Our starting design is a nanobody that lays its CDR3 loop along a strand of its target, the UPF0235 protein Cphamn1_2066 from Chlorobium phaeobacteroides.

The target: MLQVQEKAGSVFFSIKAQPRSSKSMITGEYDGSIKVNLKAPPVDGEANLECCRLLARTLGVARSSVEIVSGTRGKMKRVKVFGLSAVEFTEKITPYLYSSP

The starting binder: QVQLQESGGGLVQPGSSLRLSCAASGFTFSDDYMHWVRQAPGKGPEWVSIISDDGSRINYATSVKGRFSISRDNPSKTLYLQMNSLRPEDSAVYYCARMKIIRGPDGTTIVILDYRGQGTQVTVSS

Predicted structure:
């Protein structure tokens, strides 16, 4: 069950990254986190940049609006997105959460 | 216990209209946003539409915008989807789903997507 927090004009949520995937895409929800496949190898710098690009593209926001605020070295990451409400974020992300059974 | 029960599906020809209903119980329906989601055979689920707790915010997937209309009646705890100009690609099982909004005292808002019903079948065939 997805949880998204909104505070001071930003939304906060968790992702679970799966590196070395065939395609970079949001694949669903897992235990309150958004599942994200990334083509990049499991080195934090590359996967993190790709993750931020994917999220910015999906949400229709500038890349500078997307920041990984913790978990930069792990598969479980906490993300901040400036300029969206939790409801707006959920509206935009929901189609992608239902793209995997 | 939360219960959502969809109805109103059927077999129709292209260009037809259908109105789906979703009866809700076991929670405070007027506090929550509601969604419609659909799933065609052999495909993953696809989000269709969202409506806010008071009906003031509504949005649609691009594929249905201009043809579908979501509404709700909070006194009767019922969610609706009016589907006009139906196409074969609209054929799916349609589910209503709850989006619970929790607003904390510190200005934090938490959104939870937690439940959907058993669905109602819509089949659009020539």
């Amino acid at each position: 069950m997805l949880q998204v927090q909104e505070k001071a004009g930003s939304v906060f949520f968790s992702i679970k990254a799966q590196p070395r995937s065939s395609k970079s895409m949001i694949t669903g929800e897992y235990d309150g986190s958004i599942k994200v496949n990334l083509k990049a190898p499991p080195v934090d710098g590359e996967a993190n940049l790709e993750c931020c690009r994917l999220l910015a593209r999906t949400l229709g926001v500038a890349r500078s609006s997307v920041e990984i605020v913790s978990g930069t070295r792990g598969k479980m990451k906490r993300v901040k997105v400036f300029g969206l409400s939790a409801v707006e974020f959920t509206e935009k992300i929901t189609p992608y959460l239902y793209s995997s059974p | 216990q939360v219960q959502l029960q969809e109805s109103g599906g059927g077999l129709v020809q292209p260009g037809s209209s259908l109105r789906l209903s979703c009866a809700a119980s076991g929670f405070t329906f007027s506090d929550d946003y509601m969604h419609w989601v659909r799933q065609a055979p052999g495909k993953g689920p696809e989000w269709v539409s969202i409506i806010s707790d008071d009906g003031s915010r509504i949005n649609y997937a691009t594929s249905v915008k201009g043809r579908f209309s979501i509404s709700r009646d909070n006194p009767s705890k019922t969610l609706y989807l009016q589907m006009n100009s139906l196409r074969p690609e609209d054929s799916a099982v349609y589910y209503c789903a709850r989006m619970k909004i929790i607003r904390g005292p510190d200005g934090t808002t938490i959104v939870i997507l937690d439940y959907r019903g058993q669905g109602t079948q819509v089949t659009v065939s020539s």

Numbering is sequential along each chain, with no antibody scheme. Binder Thr109 and Val111 pair backbones with target Glu6 and Val4. On the target's helical stretch, binder Met99 rests against Val87 and Thr90, binder Arg57 forms a salt bridge with Glu91, and the framework covers Thr94, Pro95 and Tyr98. All structures here are computed, and every verdict on binding comes from a predicted interface score rather than a measurement.

## Position 108

Mutating binder threonine 108 to valine leaves the score about level. Both side chains lie against target Gln5, so the hydroxyl seems dispensable. Although the pose shifts, the starting design remains the current lead.

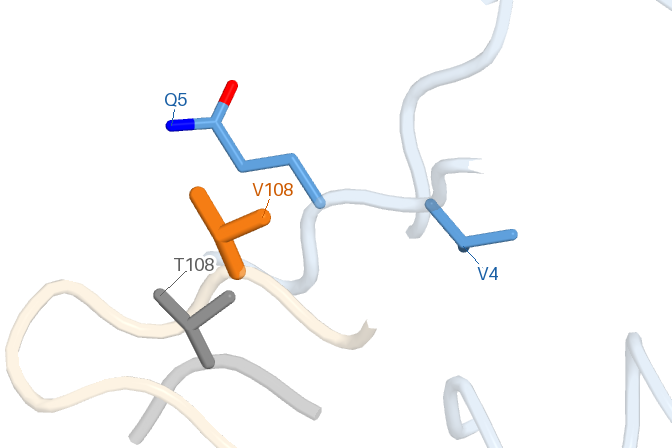
Threonine 108 (gray, overlaid on the new pose) to valine (orange), beside target Val4 and Gln5 (blue). The close-ups each come from a single predicted structure, whose polar contacts are dashed; the text counts only contacts that most of the models share.

## Position 113

Leucine 113 to methionine is predicted to be roughly neutral. Leucine contacts target Leu2 and Thr90, whereas methionine meets Leu97 in a shifted pose. One hydrophobic contact may compensate for another, and leucine stays.

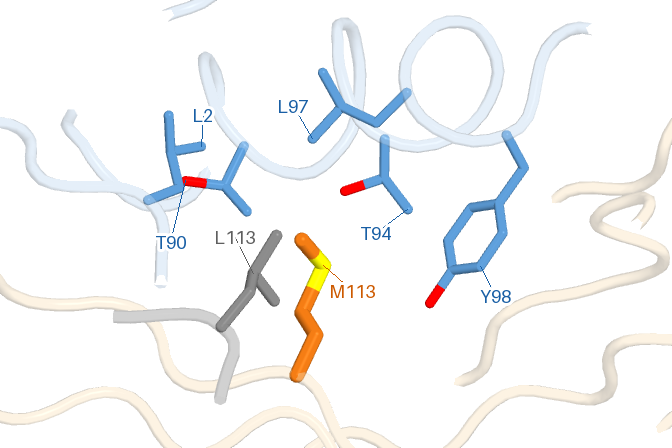
Leucine 113 to methionine, among target Leu2, Thr90 and Leu97.

## Position 110

With isoleucine 110 to asparagine, the score hardly moves, and the current lead stands. Isoleucine leans on target Gln3, but the variant cannot be placed reliably, so contacts cannot explain the tie.

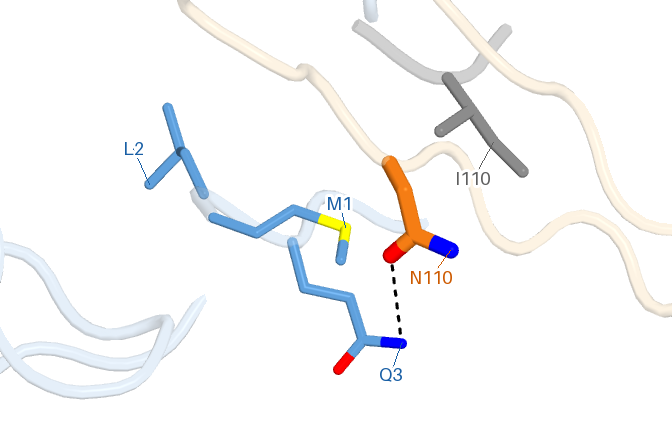
Isoleucine 110 to asparagine, near target Met1, Leu2 and Gln3.

## Position 99

Methionine 99 to threonine is predicted to stabilize the complex greatly, and this variant becomes the current lead. Methionine presses on target Val87 and Thr90, while threonine only grazes Thr90, Thr94 and Tyr98. The binder resettles, losing its Thr109 backbone bond to target Glu6, but its Pro45 and Trp47 gain backbone hydrogen bonds with target Ser100 and Ser99. Perhaps the shorter side chain permits this new seating.

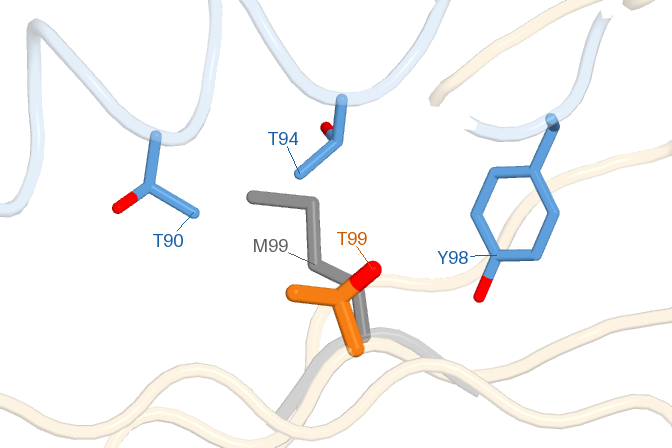
Methionine 99 to threonine, facing target Thr90, Thr94 and Tyr98.

## Positions 103, 108 and 110

This variant combines arginine 103 to isoleucine, threonine 108 to leucine and isoleucine 110 to glycine. It is far inferior by the score and is dropped. Beforehand, binder Ile110 rests on target Met1, while the other two make only glancing contact. The new pose is uncertain, and no single mutation can be blamed.

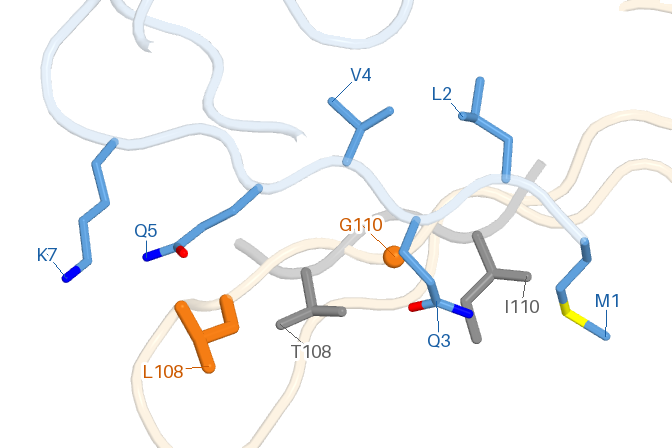
Isoleucine 110 to glycine and threonine 108 to leucine, along target Met1 through Gln5.

## Position 35

In CDR1, histidine 35 to leucine is predicted to destabilize the complex severely. The histidine, which stays, sits against target Tyr98. Its flat, polar ring may suit tyrosine better than a branched hydrocarbon does, though leucine has no dependable pose to check this against.

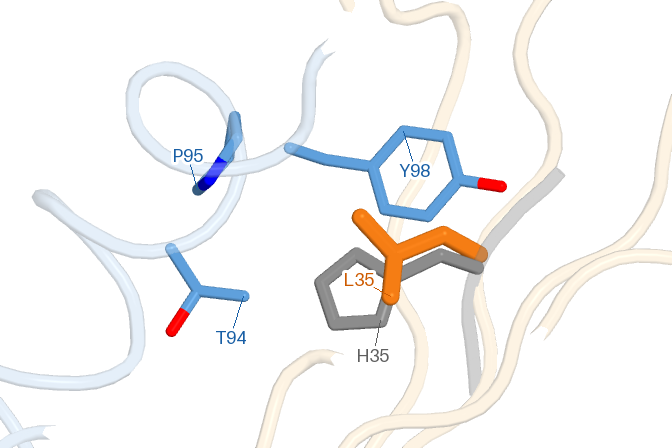
Histidine 35 to leucine, beside target Thr94, Pro95 and Tyr98.

## Position 110 again

Isoleucine 110 to leucine roughly ties with the current lead and is not kept. Leucine retains the contact with target Met1 and adds Gln3, suggesting that either branching pattern fits here.

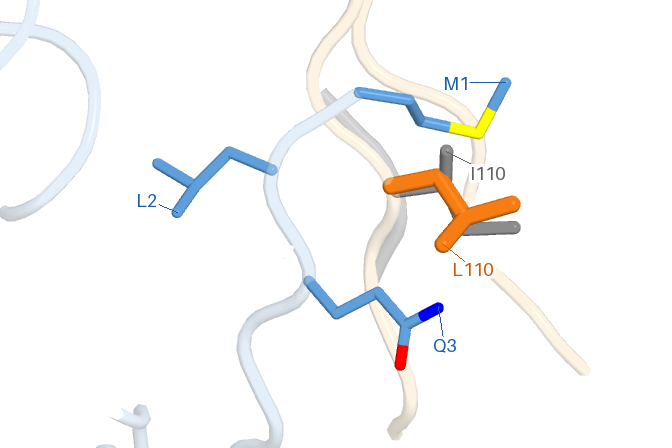
Isoleucine 110 to leucine, with target Met1, Leu2 and Gln3.

## Position 57

In CDR2, arginine 57 to tyrosine is superior by the score and is carried forward. The salt bridge to target Glu91 disappears, but tyrosine still lies against that residue. A salt bridge competing with water can be worth little, and a rigid ring may offer a better packing surface.

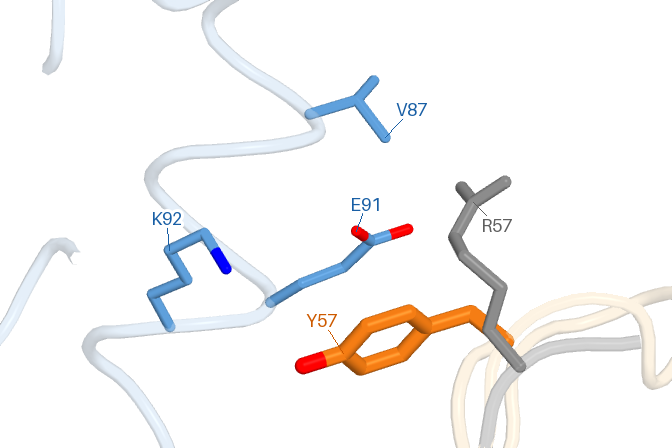
Arginine 57 to tyrosine, near target Val87, Glu91 and Lys92.

## Positions 108, 111 and 112

Together, threonine 108 to valine, valine 111 to isoleucine and isoleucine 112 to valine are predicted to stabilize the complex slightly. All three join the current lead. Binder residue 111, by now backbone-paired with target Leu2, keeps that bond and extends its packing to target Phe89. Light touches at the other two positions firm up, with Val108 on target Gln3 and Gln5, and Val112 on target Met1. Snugger packing plausibly helps, but the credit belongs to the group.

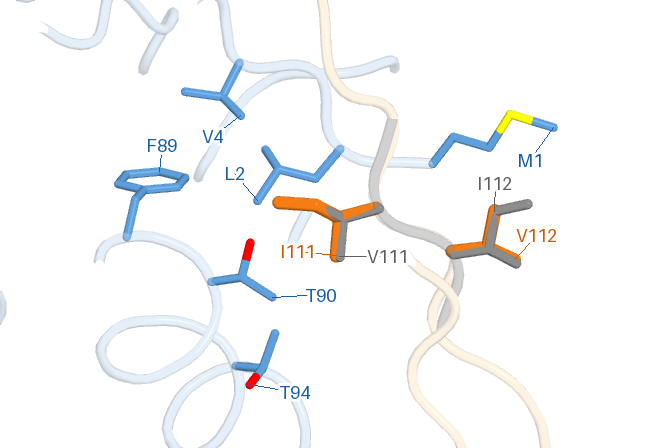
Valine 111 to isoleucine and isoleucine 112 to valine, with target Met1, Leu2, Phe89 and Thr90.

## Positions 110, 111 and 113

Next come isoleucine 110 to leucine, isoleucine 111 to valine and leucine 113 to phenylalanine. By the score, the combination is far inferior, and it is discarded. Valine loses target Phe89, while phenylalanine trades target Thr94 for Glu29. Leucine at 110 is about neutral in an earlier variant, so suspicion falls on the other two, without separating them.

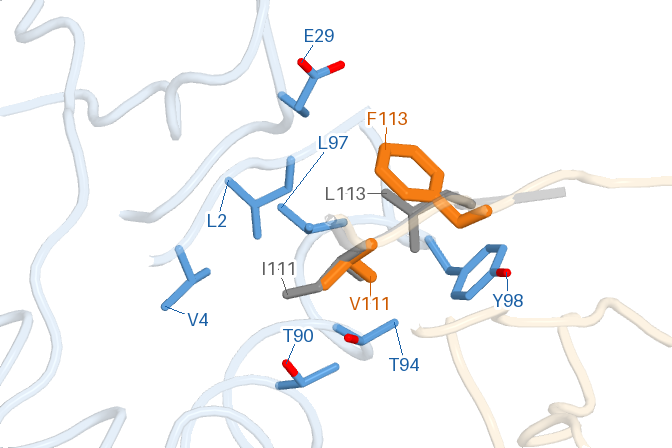
Isoleucine 111 to valine and leucine 113 to phenylalanine, among target Leu2, Glu29, Thr90 and Leu97.

## Position 103

Arginine 103 to leucine makes little difference to predicted stability, so arginine remains. It merely brushes target Val87, and leucine finds no consistent partner, as we might expect at an interface's edge.

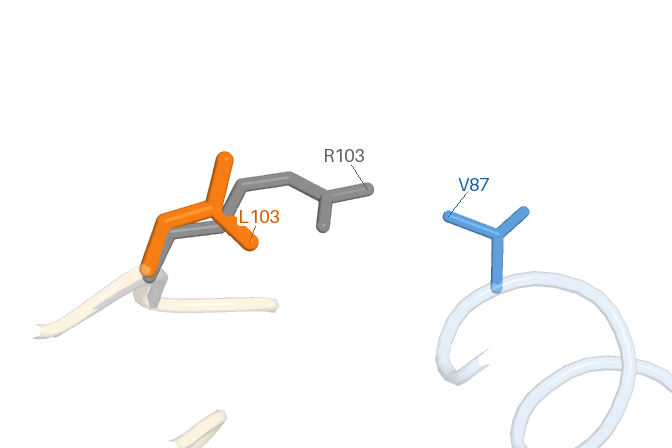
Arginine 103 to leucine, near target Val87.

## Position 111

For isoleucine 111 to histidine, the prediction is a greatly destabilized complex. Isoleucine nestles among target Leu2, Phe89 and Thr90. In a shifted pose, histidine instead meets target Val4 and Ala86, and its backbone partner switches from Leu2 to Val4. The largely hydrophobic patch probably disfavors a polar ring, and isoleucine is retained.

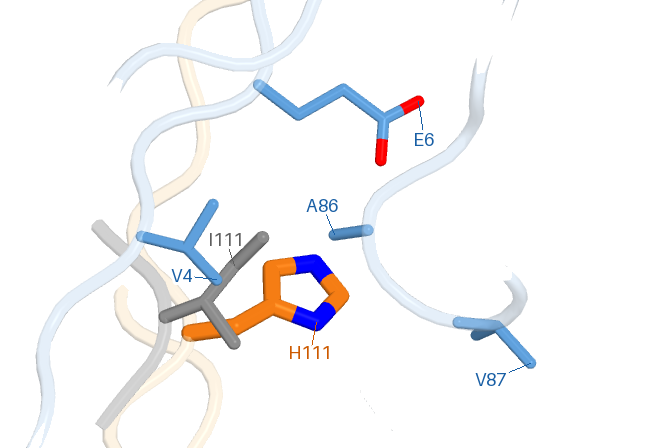
Isoleucine 111 to histidine, beside target Val4 and Ala86.

## Position 99 again

Threonine 99 to isoleucine proves far inferior by the score and is set aside. In the current lead, threonine has come to hydrogen-bond with target Tyr98. Isoleucine instead contacts target Thr90 and Thr94, and the framework's bonds to target Ser99 and Ser100 vanish. Taken with methionine, this suggests a position suited to something small and polar.

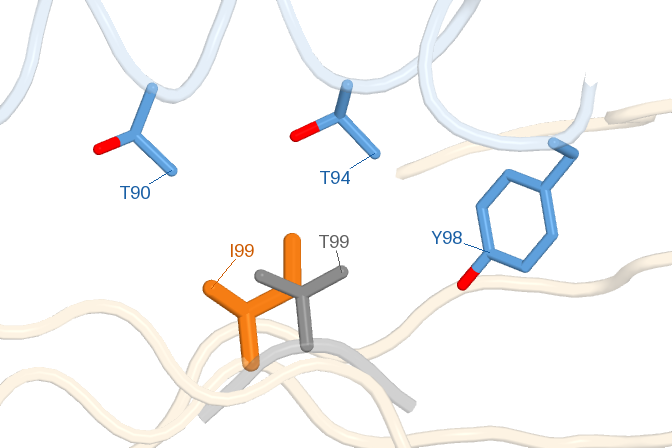
Threonine 99 to isoleucine, facing target Thr90, Thr94 and Tyr98.

## Position 107

Glycine 107 to tyrosine is predicted to destabilize the complex, so glycine stays. The backbone bond to target Glu6 survives, but the ring adds no packing, and binder Asp106 and Val108 lose their contacts with target Gln5. Glycine's flexibility may help those neighbors settle.

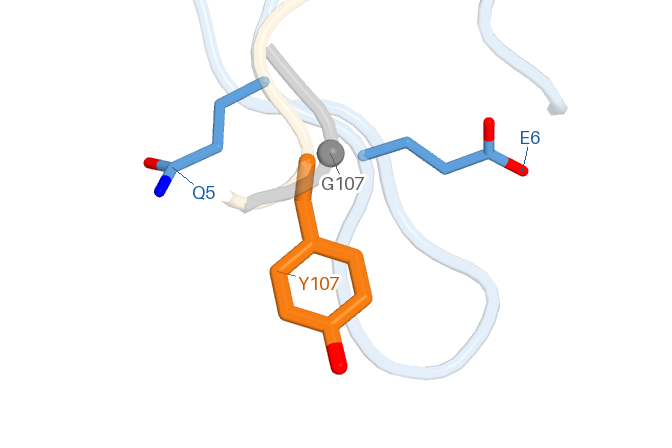
Glycine 107 to tyrosine, alongside target Gln5 and Glu6.

## Position 98

Changing the binder's arginine 98 to phenylalanine gives a variant far inferior by the score, and the current lead holds. Arginine has a backbone hydrogen bond with target Tyr98, whereas phenylalanine makes no lasting target contact. Framework bonds to target Ser99 and Ser100 also go, hinting at a wider disturbance.

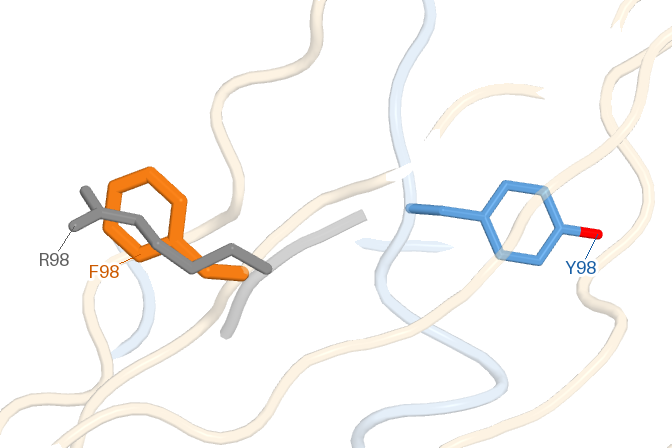
Binder arginine 98 to phenylalanine, near target Tyr98.

## Position 97

Binder alanine 97 to glutamine is predicted to destabilize the complex and is not adopted. Both residues contact target Tyr98, but with glutamine, binder Trp47 loses its packing on that tyrosine. The longer side chain may crowd the site.

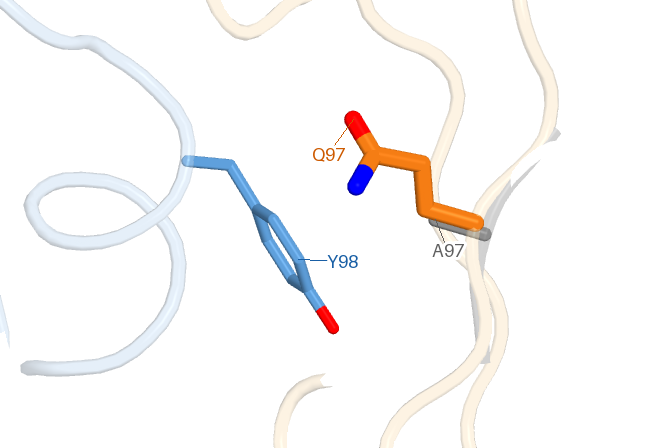
Binder alanine 97 to glutamine, beside target Tyr98.

## What this target wants

The best design overall carries Tyr57, Thr99, Val108, Ile111 and Val112. It is far superior to the start by the score, and its interface is predicted with confidence.

Its sequence: QVQLQESGGGLVQPGSSLRLSCAASGFTFSDDYMHWVRQAPGKGPEWVSIISDDGSYINYATSVKGRFSISRDNPSKTLYLQMNSLRPEDSAVYYCARTKIIRGPDGVTIIVLDYRGQGTQVTVSS

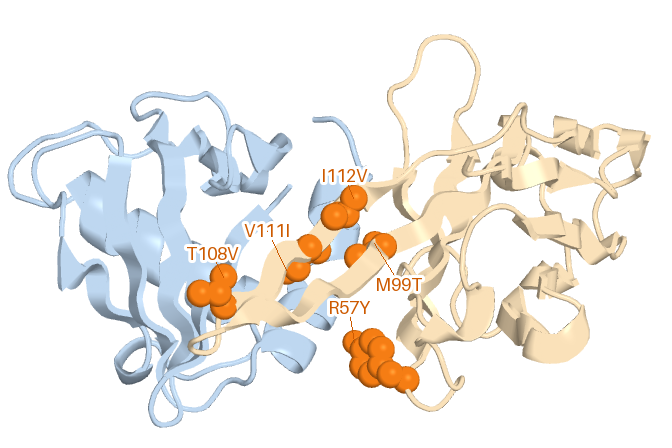
The final complex, with the target pale blue, the binder pale orange and the mutated side chains as orange spheres.

The predictions favor a CDR3 that pairs with the target's strand, joining the backbones of binder Gly107, Thr109 and Ile111 to target Glu6, Val4 and Leu2. They favor aliphatic side chains at binder positions 111 and 113, with isoleucine reaching target Phe89 and leucine covering target Thr94, Leu97 and Tyr98. At target Glu91, binder Tyr33 supplies a hydrogen bond, and tyrosine at 57 is preferred to arginine.

Target Tyr98 appears to be the other anchor, surrounded by binder His35, Val37, Trp47 and a small Ala97, and hydrogen-bonded by Arg98 and a small, polar Thr99.

In the binder, the predictions argue against larger hydrophobic residues at 99, leucine at 35, glutamine at 97, phenylalanine at 98, tyrosine at 107 and histidine at 111. Positions 103, 108 and 110 tolerate the single mutations tried, but that tolerance does not extend to the variant that changes all three.